The starting design was a 63-residue minibinder against a DUF922 domain-containing protein from Pseudoalteromonas. It lay with its fourth strand paired to a target strand and one face of its sheet against a neighbouring target helix. All structures and binding changes described here were computed by a model, and none was measured.

Target sequence: MKKLILLSKTSILFCLVSSSAFATPKVNINTEYYSIHGSTANELRNEMNTKSSIKQSGNTYDAYTSWFVNWRFNWNESNGLCSMMSVKSTVKVNFTLPKWENSNSAKVNLKKRWAHYYNALIAHENGHKDFGINAAKEIENRLSVLAAKNCSSLKSKANSLGKKIIDKYVVLEKKYDKNTNHGMKNGAVFP

Starting design: MELVLKFPLNEKTIVEIWRRDDGDYVIFFVEIDDGKGVSTSSLLVKKPFKLSDVLRLIYDIIY

In silico complex, binder last:
Amino acid sequence: MKKLILLSKTSILFCLVSSSAFATPKVNINTEYYSIHGSTANELRNEMNTKSSIKQSGNTYDAYTSWFVNWRFNWNESNGLCSMMSVKSTVKVNFTLPKWENSNSAKVNLKKRWAHYYNALIAHENGHKDFGINAAKEIENRLSVLAAKNCSSLKSKANSLGKKIIDKYVVLEKKYDKNTNHGMKNGAVFP
Amino acid sequence: MELVLKFPLNEKTIVEIWRRDDGDYVIFFVEIDDGKGVSTSSLLVKKPFKLSDVLRLIYDIIY
């Protein structure tokens, strides 16, 4: 009975310590806007089609998210072993979004329709941000436990793993857009 | 993904250009070890960029 209670307490404490608590990337977010003007849904759609500079694979998109991961590590050499001492990361996130400049003069029903779309658009772009943050978290977590017999091998192993993790999250991010049709399945479609 | 090009940018930084299986590029800027650690930055470059366009982009980022 007491041993089972102790194991339960140990499990709770382990969950509080062992989870993503070790990984805390520094996140810097910048948002850029392109201006659109319109008093009808068709005008706003046409403005986004013409004013957006976001071109990918022959398509124009309403919004874009980029993320840029930097990771840094140093090591400690002791007792014939080179071990990770510190792994830190920074994620730079850049959003590009439409800004409806004359929305205050628009009819209530158009504003409501726009808000529904825009909220879904923002939610979708935050999903892109989360892939960058999660890549950085996985890099911090997985590189932090590395060791090797010499520091040259440790550096090579760490950089190889970091690059592999970046590629993994780029793949996952592309699947996200495919599975959601760039957010349109979740309401990021206007009109 | 496979390494396409690797060159020293300056005394401290190596640039690595990798081509992903989907045809996009990833650029890594690897700070050369000076005994204080290693720093790596990643940048995804989407097609239709050619390698020469990727090199031009790297120049623009640095300067």

Binder V38, T40 and S42 made backbone hydrogen bonds to target F73, W71 and V69, respectively. Binder F28 rested against target W71, K163 and I166, while binder E16, R20, D22 and D24 formed salt bridges with the helix at K163, D167 and K174. Each mutant was built on the current lead, initially this design, and compared with it.

The first mutant carried V38L, in the binder's fourth strand, where valine touched target F73, W75 and K155. Predicted binding was about unchanged, and the swap was not kept. Leucine retained the backbone bond and side-chain contact with F73 but lost W75 and K155, suggesting some latitude in the shape of a hydrophobic residue here.

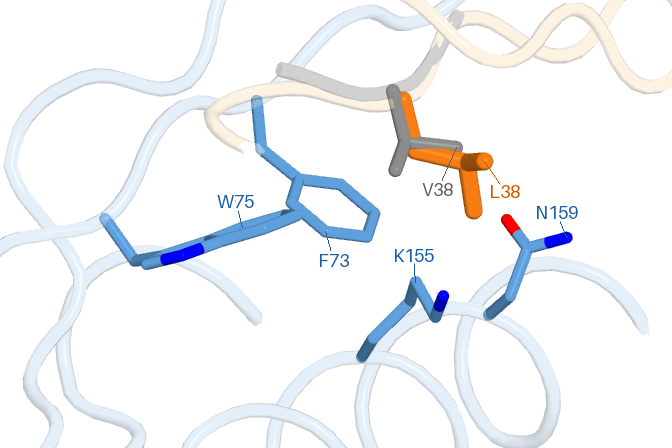
Binder swap V38L near target F73, W75 and K155, with the old side chain gray, the new one orange and target residues blue. In every panel, a dashed line is a polar contact in that particular model; the description keeps to bonds found in a majority of the models.

F28D replaced the third-strand ring that lay against target W71, K163 and I166. This mutant was predicted to bind far more weakly, and the model could not place it reliably. Aspartate probably left a gap and put a charge among nonpolar groups, a cost the nearby lysine did not offset.

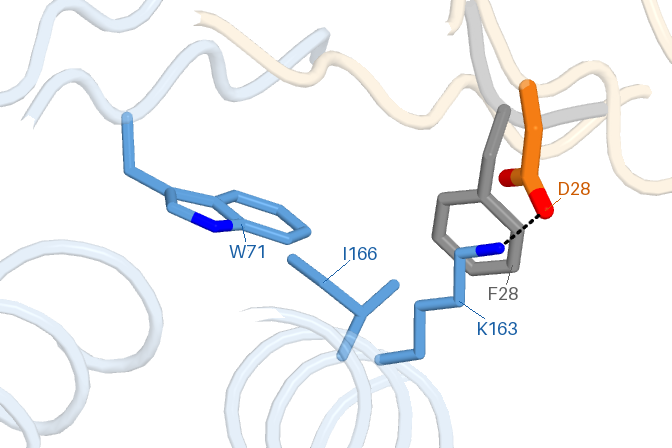
Binder swap F28D with target W71, K163 and I166.

The next mutant combined D33S, S41P and S42M. Binder D33 had no consistent partner, S41 touched target F68 and hydrogen-bonded to N70, and S42 bonded to the target V69 backbone and touched I166. The combination was inferior by the score. Methionine reached target F68, V69 and I166 and kept the backbone pairing, but both serine side-chain bonds disappeared. Proline, which lacks an amide hydrogen, may also have strained the strand, although the swaps could not be judged separately.

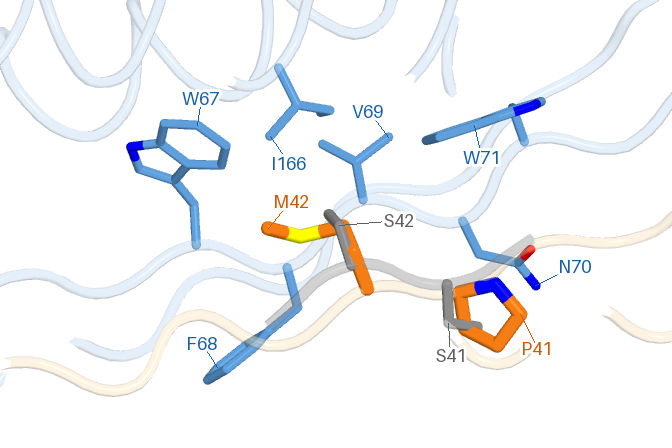
Binder swaps S41P and S42M with target F68, V69, N70 and I166.

F28L, G37I and L43E were made together, altering the ring beside target W71, a loop glycine that grazed target F73, N74 and W75, and a leucine touching target F68. They were predicted to be severely damaging, and no dependable binding arrangement emerged. Losing the ring was a plausible cause, but so were a stiffer loop and a charge beside F68.

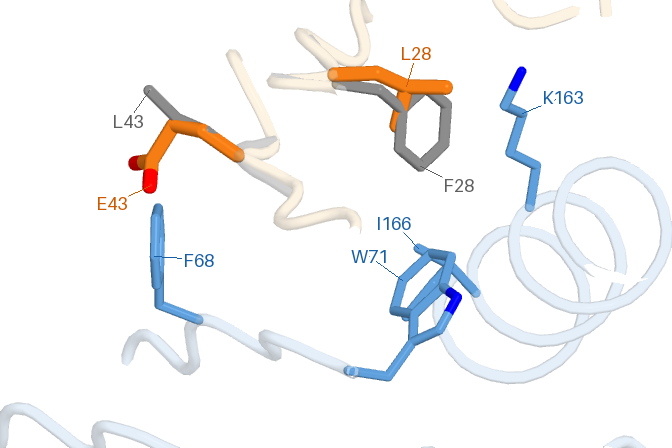
Binder swaps F28L and L43E, overlaid on the earlier pose, with target F68, W71, K163 and I166.

Another mutant joined K12D, V38I and S42F. Binder K12 sat in a loop with no regular target contact, V38 lay against target F73, W75 and K155, and S42 was bonded to target V69. This design was predicted to bind more tightly and became the current lead. D12 remained unengaged, I38 kept all of valine's partners, and F42 met target W67, V69 and I166. The hydrogen bonds from position 42 to V69 and from binder S41 to target N70 were lost. Extra hydrophobic burial may have helped, but no single swap could be credited.

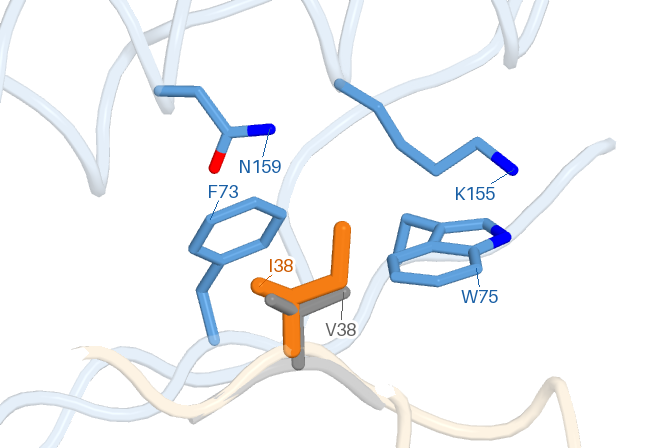
Binder swap V38I with target F73, W75, K155 and N159.

On this new background, F28E exchanged the ring contacting target W71, K163 and I166 for glutamate. It was predicted to diminish binding sharply, leaving the binder's position uncertain. A longer acidic side chain thus fared as aspartate had, consistent with a need for nonpolar bulk.

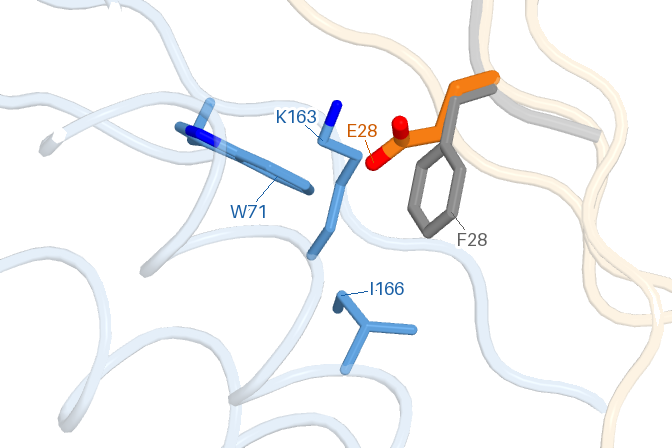
Binder swap F28E, overlaid on the earlier pose, with target W71, K163 and I166.

R20S shortened a second-strand arginine that formed a salt bridge with target D167, touched V170 and lay near the like charge of K174. The swap was predicted to be tolerated, without displacing the current lead. Serine only brushed K174, while binder E16 gained contact with target K163. Relief of repulsion may have balanced the lost salt bridge.

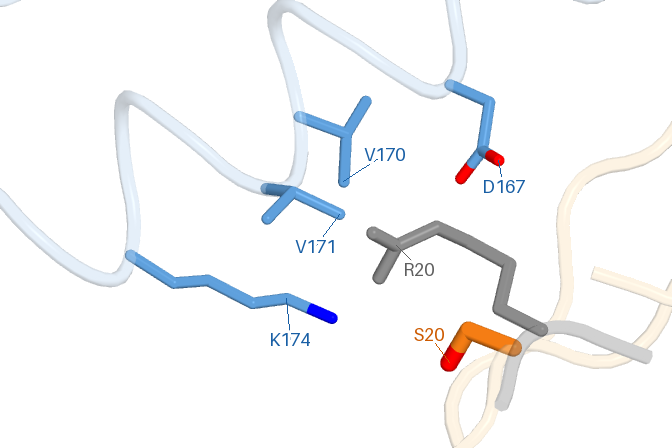
Binder swap R20S with target D167, V170 and K174.

D33E, S39F and F42V followed as a set. In the current lead, binder D33 formed a salt bridge with target R72, S39 touched R72 and bonded to N70, and F42 contacted W67, V69 and I166. The mutant was about level by the score and was set aside. E33 preserved the salt bridge, F39 lay along target N70, W71 and R72, and V42 restored backbone pairing with V69. Binder K36 also paired with target W75, while T40 lost its bond to target N70, so gains and losses perhaps cancelled.

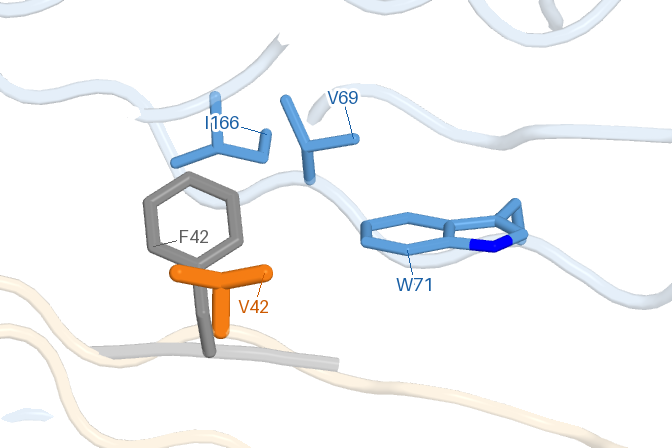
Binder swap F42V, with the old binder overlaid on the new pose, beside target V69, W71 and I166.

F42Y added a hydroxyl to the binder ring that touched target W67, V69 and I166. Weaker binding was predicted. Tyrosine kept those partners, added target F68 and hydrogen-bonded to the W67 backbone, and binder S41 regained its bond to target N70. These richer contacts did not explain the result.

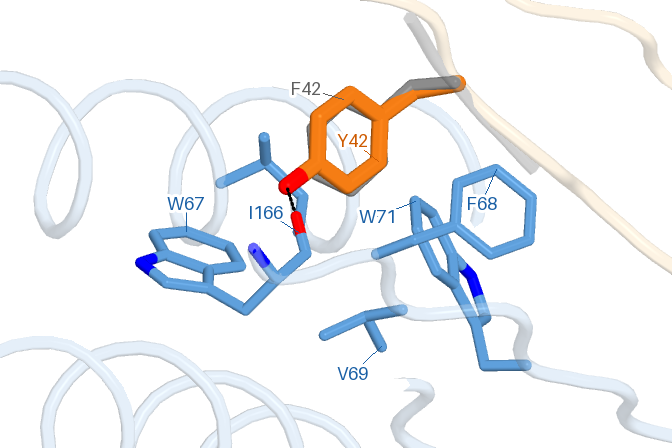
Binder swap F42Y with target W67, F68, V69 and I166.

K46R altered a fourth-strand lysine that only skimmed target Q56 and Y64. It was predicted to be neutral and was not retained. Arginine skimmed the same residues and target E173, so it probably amounted to exchanging one peripheral positive charge for another.

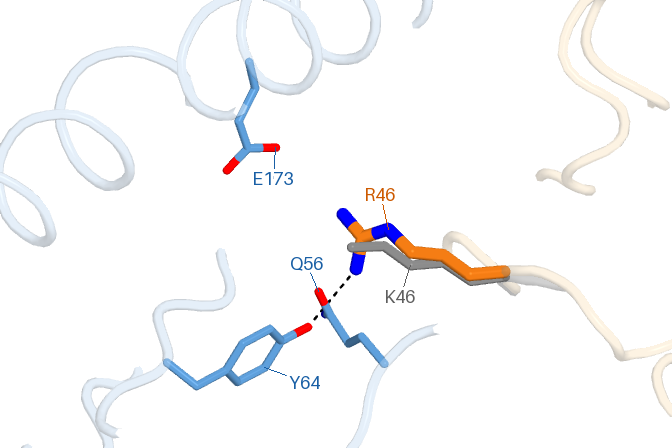
Binder swap K46R with target Q56, Y64 and E173.

I38T put a polar side chain where isoleucine met target F73, W75 and K155. The swap was predicted to diminish binding. Threonine held on to F73 alone, and the salt bridge between binder D33 and target R72 vanished. Because leucine had also lost W75 and K155 without a penalty, the likelier cause was a smaller, hydroxyl-bearing residue in an aromatic setting.

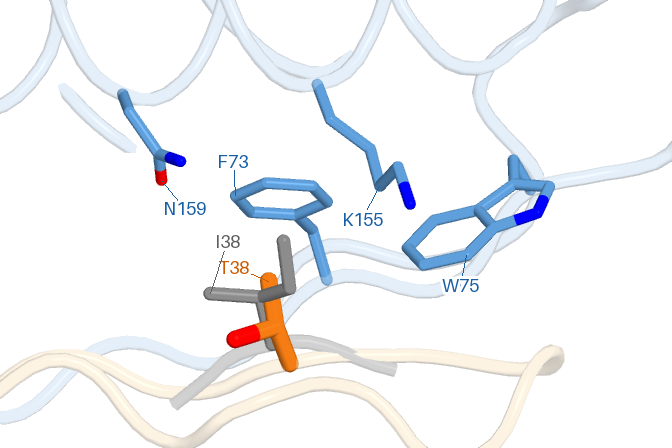
Binder swap I38T with target F73, W75 and K155.

G37N gave a side chain to the loop glycine that lay loosely beside target R72, F73, N74 and W75. Predicted binding hardly differed, and the current lead stood. Asparagine hydrogen-bonded to R72 and N74, but such bonds, if exposed, may do little more than replace bonds to water.

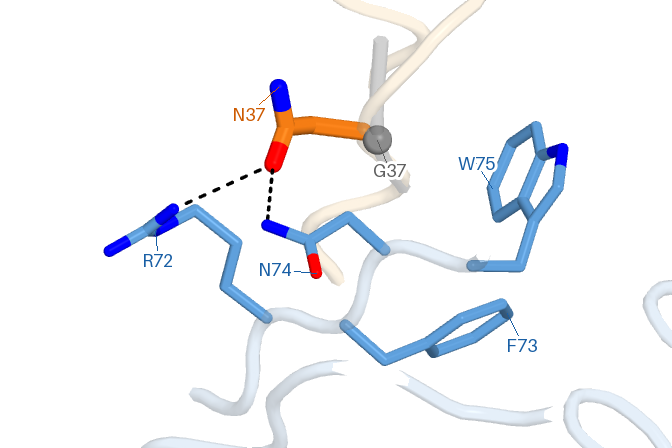
Binder swap G37N with target R72, F73, N74 and W75.

F28A trimmed the side chain facing target W71, K163 and I166 to a methyl group. The mutant was greatly inferior by the score and had no trustworthy docked position. Since alanine brought no charge, losing the ring was apparently enough to undermine this design, whether through the interface or the binder's own fold.

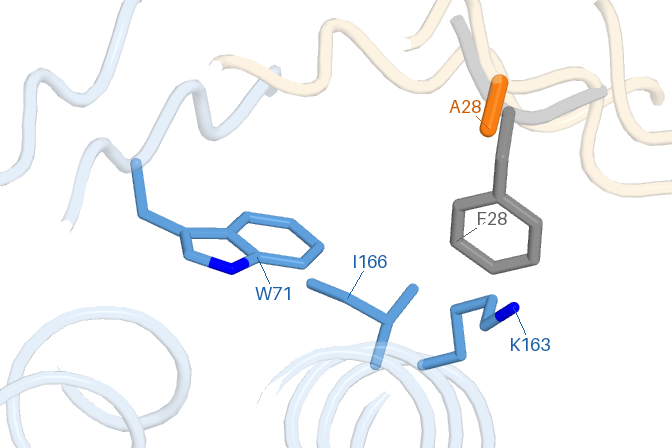
Binder swap F28A, overlaid on the earlier pose, with target W71, K163 and I166.

M1R changed the binder's first residue, which lay against target K163 and D167. This was predicted to be damaging. Arginine made only glancing contact with D167, and binder W18 lost its contact with K163, although S41 again bonded to target N70. Methionine had perhaps helped cover the nonpolar stem of K163, where another positive charge was unwelcome.

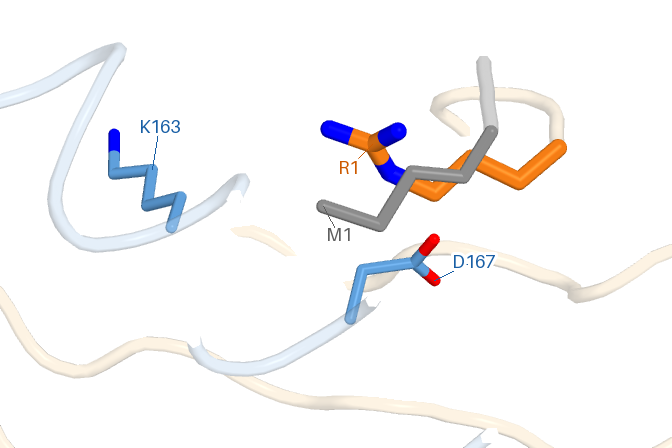
Binder swap M1R with target K163 and D167.

S41Y enlarged the fourth-strand serine that touched target F68 and N70. It was predicted to boost binding, and the mutant became the current lead. Tyrosine itself touched only N70, but the binder's third strand was repositioned: F28 gave up its target contacts, F29 took over at K163 and I166, and E31 reached target N159. The gain may have come from this reseating more than from the tyrosine's own contact.

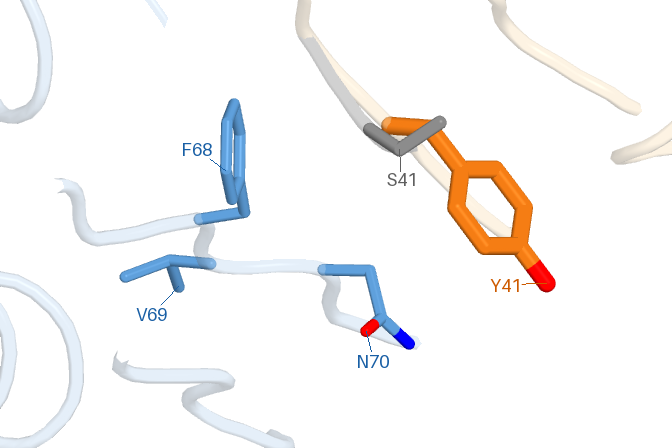
Binder swap S41Y with target F68, V69 and N70.

F29W then enlarged the binder ring now resting against target K163 and I166. Much weaker binding was predicted. Tryptophan touched target W71 and K163 but not I166. Binder K36 gained a bond to target N74, whereas E16 and W18 lost K163, and M1 lost target D167. The larger ring probably fitted poorly and pushed its neighbours off the helix.

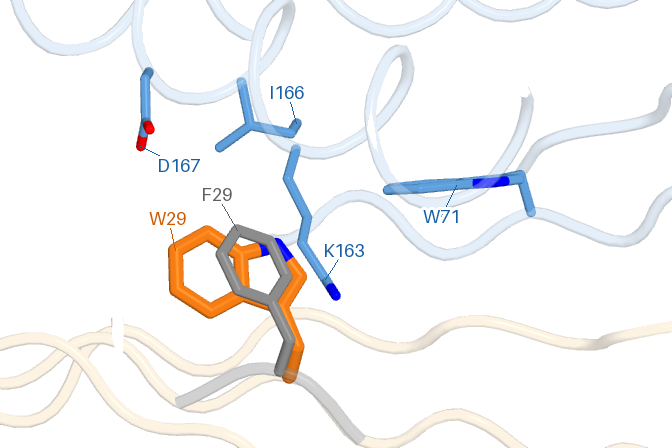
Binder swap F29W with target W71, K163, I166 and D167.

F42S returned serine to the position where phenylalanine contacted target W67, V69 and I166. The swap was predicted to be advantageous and was kept. Serine recovered both backbone pairing and a side-chain bond with V69. Binder F29 now also reached target W71, I27 replaced R20 against target V170, and R20 touched target D167, although M1 lost D167 and E16 lost its salt bridge to K163. With Y41 present, closer strand pairing appeared to be worth more than a ring at position 42.

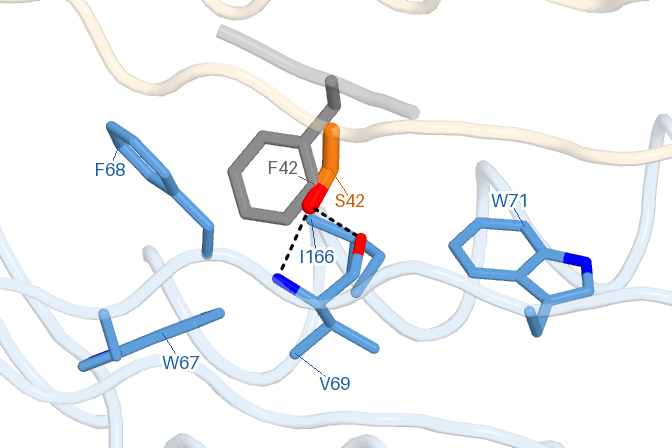
Binder swap F42S with target W67, V69, W71 and I166.

This last mutant was the best design overall. It differed from the start by K12D, V38I and S41Y, had a confidently modelled interface, and was predicted to bind far more tightly.

Final design: MELVLKFPLNEDTIVEIWRRDDGDYVIFFVEIDDGKGISTYSLLVKKPFKLSDVLRLIYDIIY

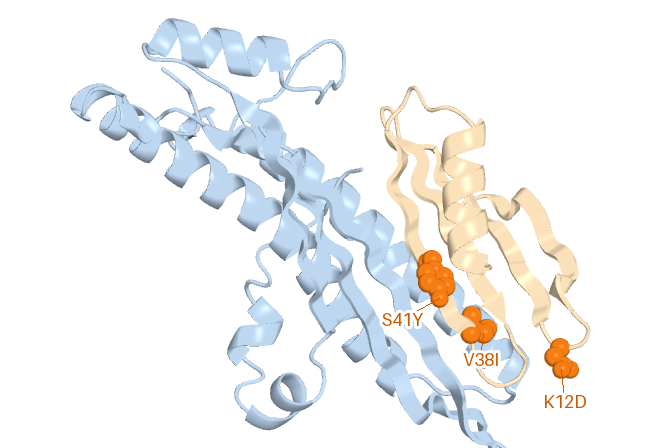
The final complex, with the target pale blue, the binder pale orange and side chains that differ from the start as orange spheres.

For this target, the predictions favored a binder strand paired with target V69, W71 and F73 through positions 42, 40 and 38. They preferred serine at 42 in the final setting, tyrosine over serine at 41, and a hydrophobic residue such as isoleucine at 38, facing target F73 and W75. Above all, they favored a phenylalanine against target W71, K163 and I166, supplied first by binder position 28 and later by 29. Salt bridges to target R72, K155, K163, D167 and K174 surrounded this core, though added peripheral polar contacts brought no predicted gain. The predictions argued against small or acidic residues or tryptophan in place of the central phenylalanine, and against threonine at 38, tyrosine at 42 and arginine at 1.